# Mutating a nanobody against an Entamoeba EF-1-gamma domain protein

The target was an EF-1-gamma C-terminal domain-containing protein from Entamoeba.

Target sequence: MTEQEKVATETAEAEAPKVEFNLESWKRLYCNSEITESIPWFFEHFDSEHFTIWFSKYNTPVEMPQRFMVNNLVGGTIQRLDSLSRNGFGSILIFGEQSPYEIEALWVFTGHELPKEFTDCADTECYDTRKMDLNNEADKVIIKEFLAWEGDFGGRKNPDGRLFK

Starting nanobody, numbered sequentially rather than by an antibody scheme: QVQLVESGGALVQPGGSLRLSCAASGFTLSSATMRWYRQAPGKEREWVAGIGGLLDTISYEDSVEGRFTISRDDARNTVYLQMNSLKPEDTAVYYCAAVLIRSSGYPQFYWGQGTQVTVSS

The two are predicted to dock like this:
């Protein structure tokens, strides 16, 4: 074996088991495993060099008559973002048992900035979006809760929602 | 095929207690969020309580908190709702629901047929 092949082999063997975060692998694990496996894996393997995490809050009270209508609104937004499906993941939650409702969303995108397709979408103008920080404990709590659909959610209960994948 | 079968509904006097059971098949309880809903005559179905998968997060609607306890038995694949200090306002058909989301990307609700709880003197 050449010296380059040995180094490449050793490098691949040392890195492949520990550094393979991508959205395809994440979505496959998330869909096919329990959250007690997938969520620790997400935090352990997340590649902040190539991916970013974002949090969106709907910027006004959602005054629809019924919660299922809010779910349909979210579904329409997700449909209009379909061009991002290969390079994005989302968990969008709806809070409230009656009007007005709240919508909050966790996103994972390829790259360091919000994708152009996200910022160009008229629906996303209704959200205030910020980058999340995995070194921030409050942000890690939000990420865990939005991936699990379980938690305190700042005192809100019984979320409805959708996944973007 | 996902199935949910509720049992334990009865006629009971105010202040009484009941335990509802929801036997699940076709999935493991840890793979879903399990919830209880209720529907009184002429009213919309309303959420009562929820219990998460393996994260064991429990929550209650305000009017039942402190009186109702949701729990699960993974060995029997069964969810329970212990209802204490029952009031006439608790009269409803109680439904068990499983919410499975991860494979479809859309919340898939699976419902039982319901069990009648009547609280009356």
């Amino acid at each position: 074996m050449t010296e380059q092949e040995k180094v490449a082999t050793e490098t691949a063997e040392a890195e492949a088991p520990k550094v393979e975060f991508n959205l395809e692998s994440w979505k496959r694990l998330y869909c096919n495993s329990e959250i007690t496996e997938s969520i620790p894996w997400f935090f352990e393997h997340f590649d902040s060099e190539h991916f970013t995490i974002w949090f969106s809050k709907y910027n006004t009270p959602v005054e629809m008559p019924q919660r299922f209508m809010v779910n349909n609104l979210v579904g329409g937004t997700i449909q209009r973002l379909d061009s991002l499906s290969r390079n994005g993941f989302g968990s969008i939650l709806i809070f409230g048992e009656q009007s007005p409702y709240e919508i909050e969303a966790l996103w994972v995108f390829t790259g360091h900035e919000l994708p152009k397709e996200f910022t160009d979408c008229a629906d996303t103008e209704c959200y205030d979006t910020r980058k999340m920080d995995l070194n921030n404990e409050a942000d890690k709590v939000i990420i865990k809760e939005f991936l699990a659909w379980e938690g305190d959610f700042g005192g809100r209960k019984n979320p409805d929602g959708r996944l973007f994948k | 095929q996902v199935q949910l079968v509720e049992s334990g509904g009865a006629l009971v006097q105010p202040g009484g207690s009941l335990r509802l059971s929801c036997a699940a098949s076709g999935f493991t309880l840890s793979s879903a969020t399990m919830r209880w809903y209720r529907q009184a005559p002429g009213k919309e179905r309303e959420w009562v309580a929820g219990i998460g998968g393996l994260l064991d997060t429990i929550s209650y609607e305000d009017s039942v908190e402190g009186r109702f306890t949701i729990s699960r038995d993974d060995a029997r694949n069964t969810v329970y709702l212990q209802m204490n200090s029952l009031k006439p306002e608790d009269t409803a058909v109680y439904y068990c629901a499983a919410v499975l989301i991860r494979s479809s990307g859309y919340p898939q609700f699976y419902w039982g047929q319901g069990t009648q709880v009547t609280v009356s003197s």

All structures and binding effects described here were computed, and none has been tested experimentally.

## Step 1: R35->F

Carrying R35->F in CDR1, the binder was predicted to bind more weakly than the parent sequence, so R35 stayed. The arginine had hydrogen-bonded to the target's N158 and P159 backbone, although it sat near a like charge, target R67. With phenylalanine, no reliable binding pose emerged. A rigid, bulky ring may have suited this polar spot poorly.

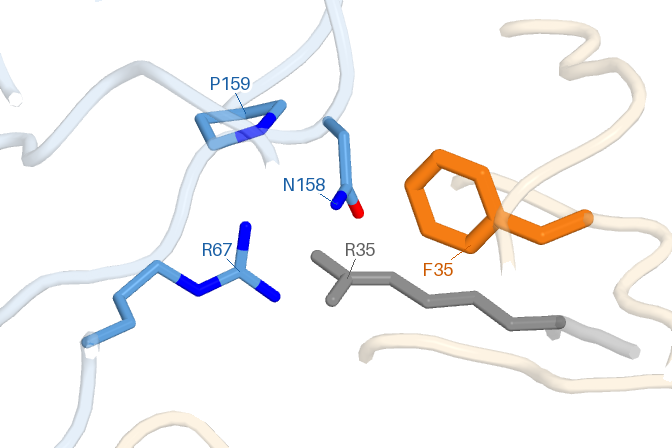
R35->F beside target R67, N158 and P159, with the old side chain gray, the new one orange and target residues blue. The close-ups each come from a single predicted structure, whose polar contacts are dashed; the text goes by what most predictions agree on, which may be fewer bonds.

## Step 2: S103->R

Modeling placed S103->R, in CDR3, above the parent sequence, and it was kept. Both residues hydrogen-bonded through their backbone to target K165, so the contacts did not explain the gain. A backbone bond can, however, survive a change of side chain.

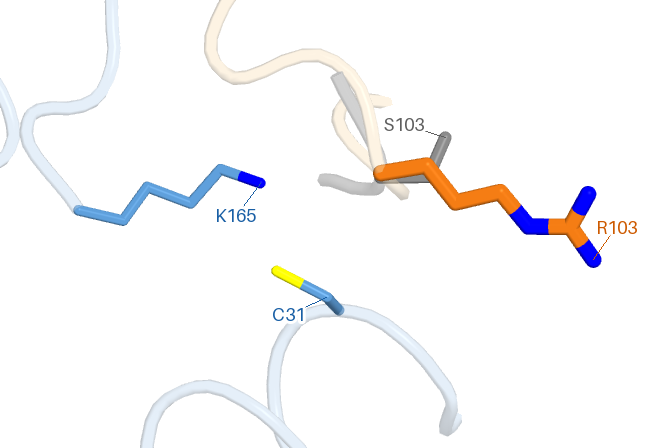
S103->R with target C31 and K165.

## Step 3: G53->K

G53->K, in CDR2, sharply weakened predicted affinity and was dropped. The glycine backbone had hydrogen-bonded to target E150, whereas the lysine variant could not be placed with confidence. Lysine might seem a natural partner for glutamate, but the loop probably needed glycine's small size or unusual backbone freedom.

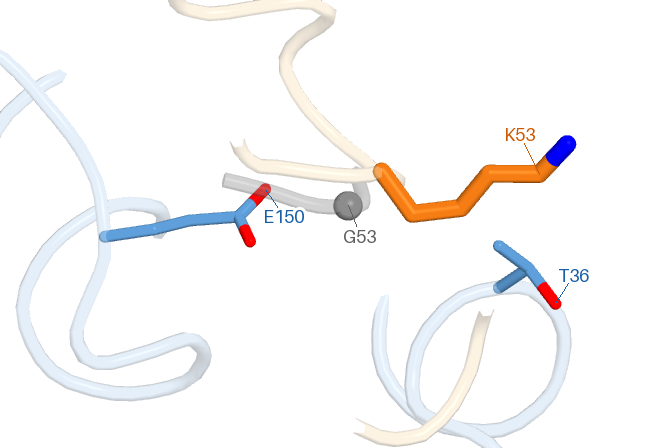
G53->K with target T36 and E150.

## Step 4: G52->L

With G52->L in CDR2, modeled binding was far weaker than for the parent sequence, and glycine stayed. G52 had only grazed target E150, yet leucine left the complex without a dependable pose. A residue with little contact does not necessarily have room to grow.

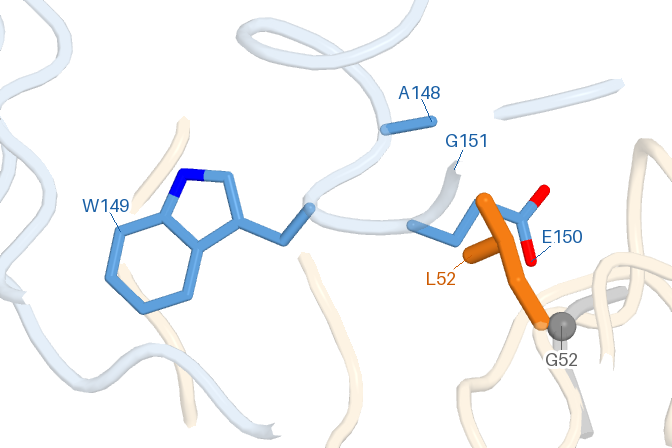
G52->L laid onto the earlier design's pose, with target A148, W149, E150 and G151.

## Step 5: I101->W

The binder carrying I101->W in CDR3 had a far weaker predicted interaction than the parent sequence and was set aside. I101 had rested against the target's hydrophobic W149 and L163, while the variant had no convincing placement. Tryptophan is hydrophobic too, so its size or shape was the likelier problem.

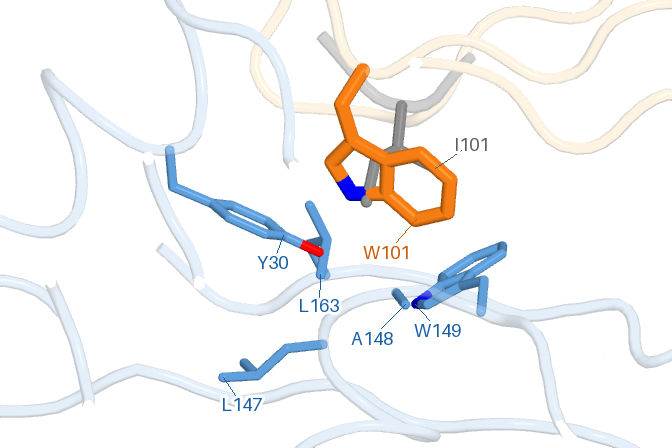
I101->W laid onto the earlier design's pose, with target Y30, L147, A148, W149 and L163.

## Step 6: S104->D

The prediction put S104->D, in CDR3, below the parent sequence, so serine remained. S104 had brushed target K165. Aspartate could in principle have paired with that lysine, but the variant's pose was too uncertain to show a salt bridge or explain the loss.

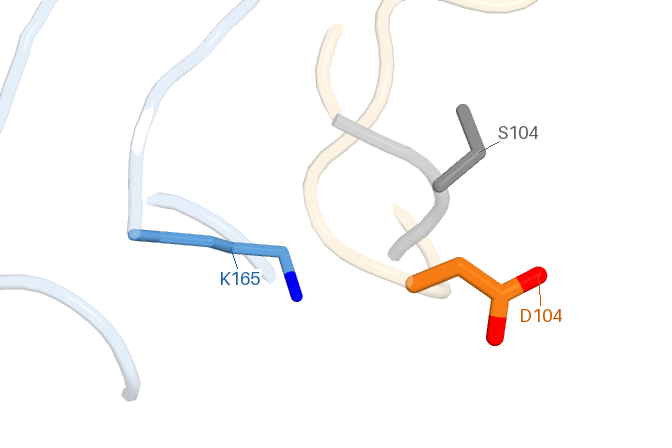
S104->D with target K165.

## Step 7: T57->L

T57->L, in CDR2, greatly reduced computed affinity and was discarded. Threonine had lain against target G151, and with leucine no clear binding mode appeared. A larger, purely nonpolar side chain may have been a poor match for the acidic loop around target E150.

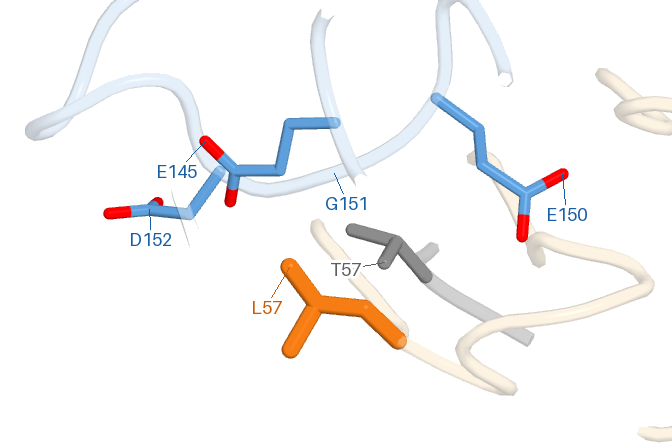
T57->L with target E145, E150, G151 and D152.

## Step 8: G52->H

With G52->H in place, binding was expected to be far weaker than for the parent sequence, and the mutation was dropped. Glycine's faint contact with target E150 again gave way to an unreliable pose. Leucine and histidine differ chemically, so their shared result suggested that this CDR2 position could not accommodate bulk.

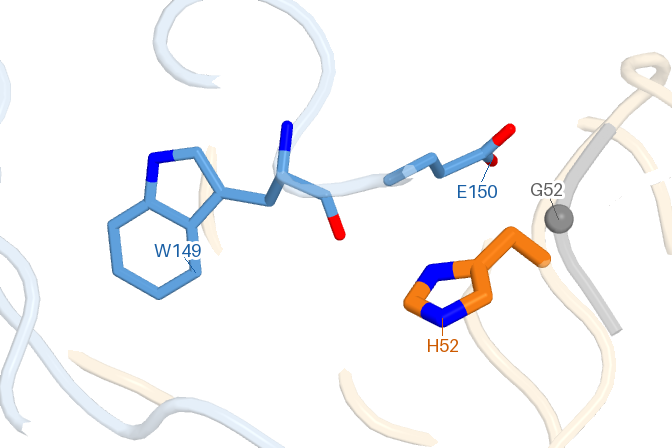
G52->H with target W149 and E150.

## Step 9: D56->G

Carrying D56->G in CDR2, the binder formed a stronger predicted interaction than the parent sequence, and the mutation joined S103->R. Aspartate had made only marginal contact with target E150, whereas glycine formed a backbone hydrogen bond to it. Binder L55 meanwhile lost its packing against target E145. Removing a negative charge near E150, freeing the backbone to turn toward it, or both, plausibly outweighed that loss.

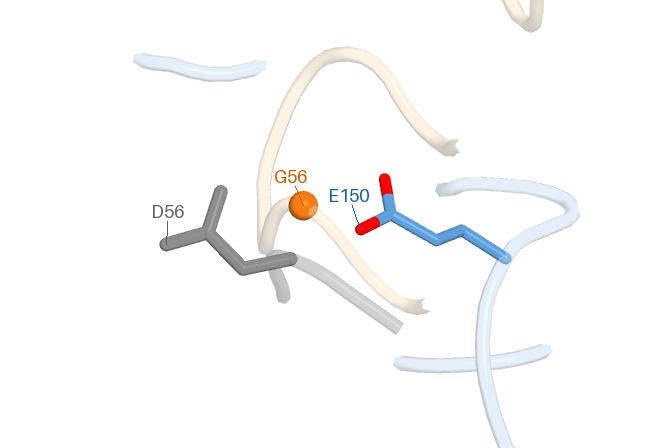
D56->G with target E150.

## Step 10: I58->K

Modeling ranked I58->K, in CDR2, above the parent sequence, and it was carried forward. Neither residue kept a consistent contact with the target, although binder S30 regained a hydrogen bond to target E34 seen in the starting design. Any benefit was probably indirect, perhaps through loop shape or a more positive CDR2 facing an acidic patch.

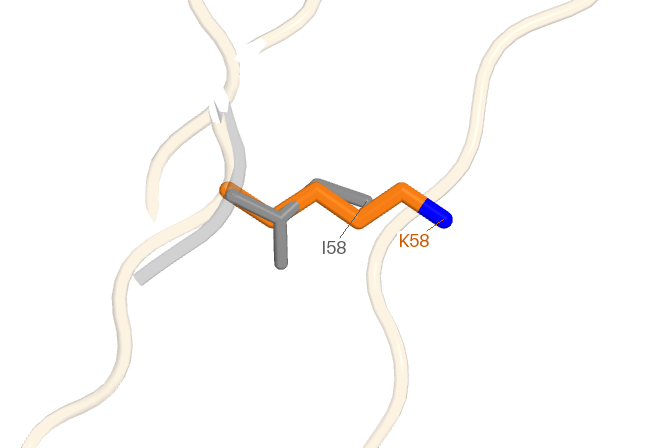
I58->K, with no target residue near enough to draw.

## Step 11: F109->Y

F109->Y, in CDR3, left predicted affinity about as it was, and the parent sequence was retained. Phenylalanine had no lasting target contact, while tyrosine just reached target D160. Binder T28 also gained a hydrogen bond to target E34, but these additions brought no clear advantage.

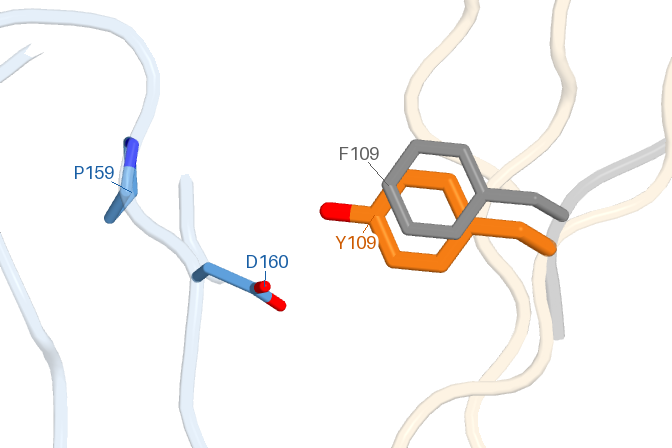
F109->Y with target P159 and D160.

## Step 12: S30->I and G53->F

With S30->I in CDR1 and G53->F in CDR2, computed binding was far weaker than for the parent sequence, and neither was kept. S30 had hydrogen-bonded to target E34, and the G53 backbone to target E150. The double mutant had no trustworthy pose. Isoleucine lacks serine's hydroxyl, and phenylalanine put bulk where lysine had already fared badly, so either or both could have been responsible.

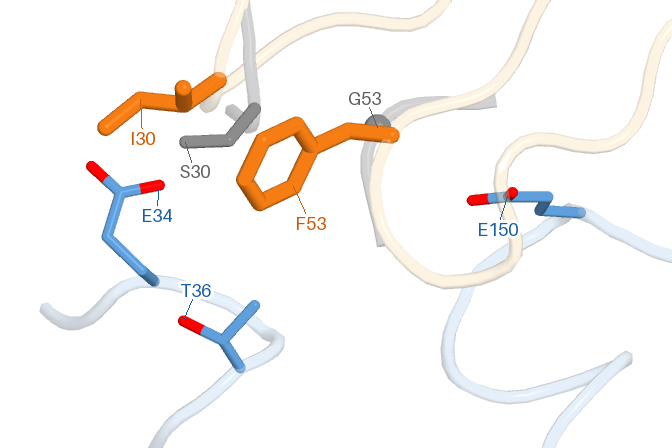
S30->I and G53->F with target E34, T36 and E150.

## Step 13: L100->R

The binder carrying L100->R in CDR3 was predicted to bind more weakly than the parent sequence, so leucine stayed. Neither side chain touched the target steadily. Elsewhere, binder L54 gained packing against target I39, and binder Y106 a hydrogen bond to target R162. However, binder G56 and T57 lost their hydrogen bonds to target E150. The trade suggested that the hold on E150 mattered more than the new contacts.

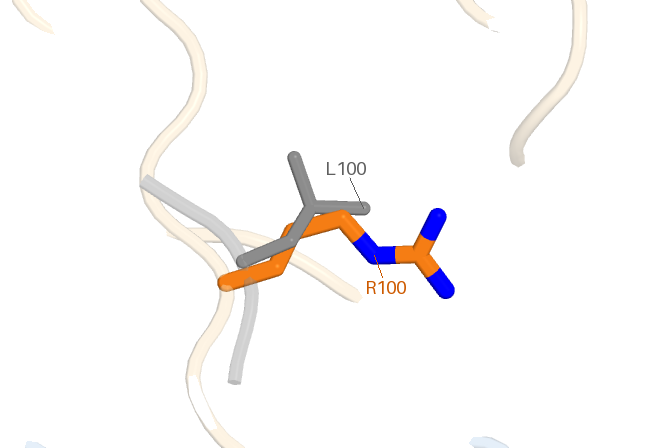
L100->R, with no target residue close enough to show.

## Step 14: L54->E

The prediction placed L54->E, in CDR2, far below the parent sequence, and it was rejected. Leucine had nestled against target I35, T36 and K144. Glutamate kept the I35 and T36 contacts and the backbone hydrogen bond to target E150, but lost K144 despite their opposite charges. Placing a carboxylate in a partly hydrophobic site, close to another acid, was probably costly.

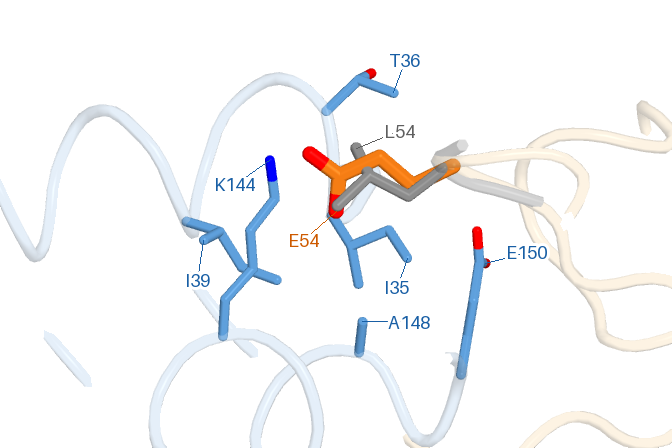
L54->E with target I35, T36, I39, K144, A148 and E150.

## Step 15: R35->S and F109->Y

Together, R35->S in CDR1 and F109->Y in CDR3 improved predicted affinity over the parent sequence, and both were kept. Serine gave up arginine's hydrogen bonds to target N158 and P159 and only skimmed N158, but it also removed the positive charge beside target R67. Tyrosine lightly touched target R67 and D160.

F109->Y alone had made little difference to the same parent sequence, which pointed to R35->S, either by itself or in cooperation with the tyrosine. Relief of charge repulsion was a plausible reason. R35->F had also removed the charge, however, so a small, polar replacement may have mattered too.

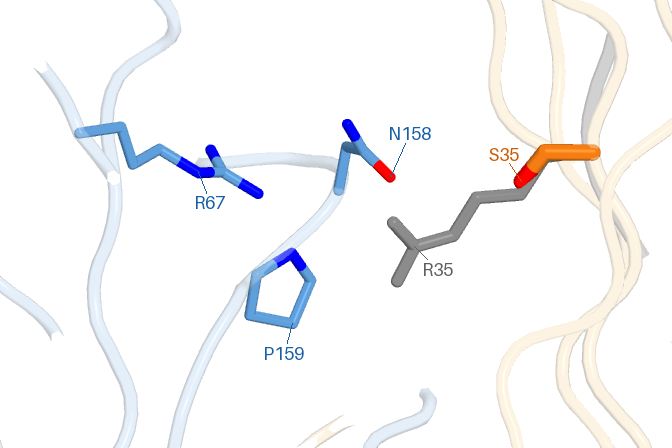
R35->S with target R67, N158 and P159.

## The resulting design

The best design combined R35->S, D56->G, I58->K, S103->R and F109->Y. It was predicted to bind far better than the starting nanobody, and its interface was modeled with confidence.

Final sequence: QVQLVESGGALVQPGGSLRLSCAASGFTLSSATMSWYRQAPGKEREWVAGIGGLLGTKSYEDSVEGRFTISRDDARNTVYLQMNSLKPEDTAVYYCAAVLIRRSGYPQYYWGQGTQVTVSS

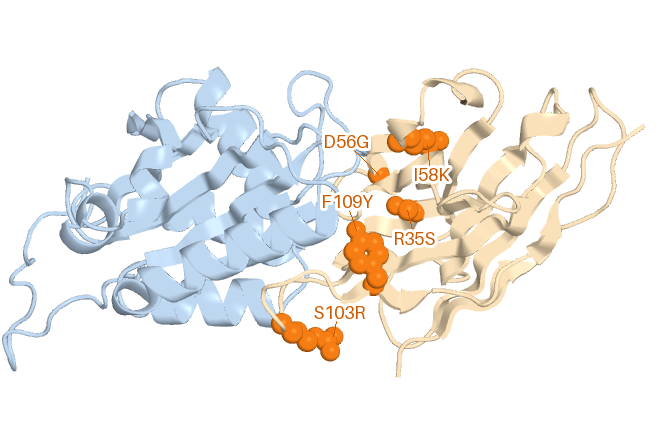
The final complex, with the target pale blue, the binder pale orange and the side chains that differ from the start as orange spheres.

## What this target wants from a binder

The predictions favored a CDR2 that wrapped target E150 in backbone hydrogen bonds, running from binder G53 through T57, with the threonine hydroxyl joining in. That meant glycine at positions 52, 53 and 56 and a small polar residue at 57. At 54, it meant a hydrophobic leucine against target I35, T36, K144 and A148.

In CDR3, the favored design set the moderately sized, nonpolar I101 and P107 against target W149. Binder R102 lay against target Y30, C31 and I35, and binder Y106 against target R162. The backbones of binder R103 and G105 bonded to target K165 and L163, respectively.

Polar contacts completed the modeled interface. Binder S30 bonded to target E34, framework Y37 and W47 bonded to target N158, and the acidic framework residues D62 and E65 formed salt bridges with target K157. The predictions also preferred serine at binder position 35, tested alongside Y109, and basic residues at 58 and 103, though neither basic side chain had an evident partner.

The changes to avoid, according to the models, were added bulk at binder positions 52, 53, 57 and 101, phenylalanine at 35, acidic residues at 54, 56 and 104, and mutations such as L100->R that loosened the hold on target E150 from a distance.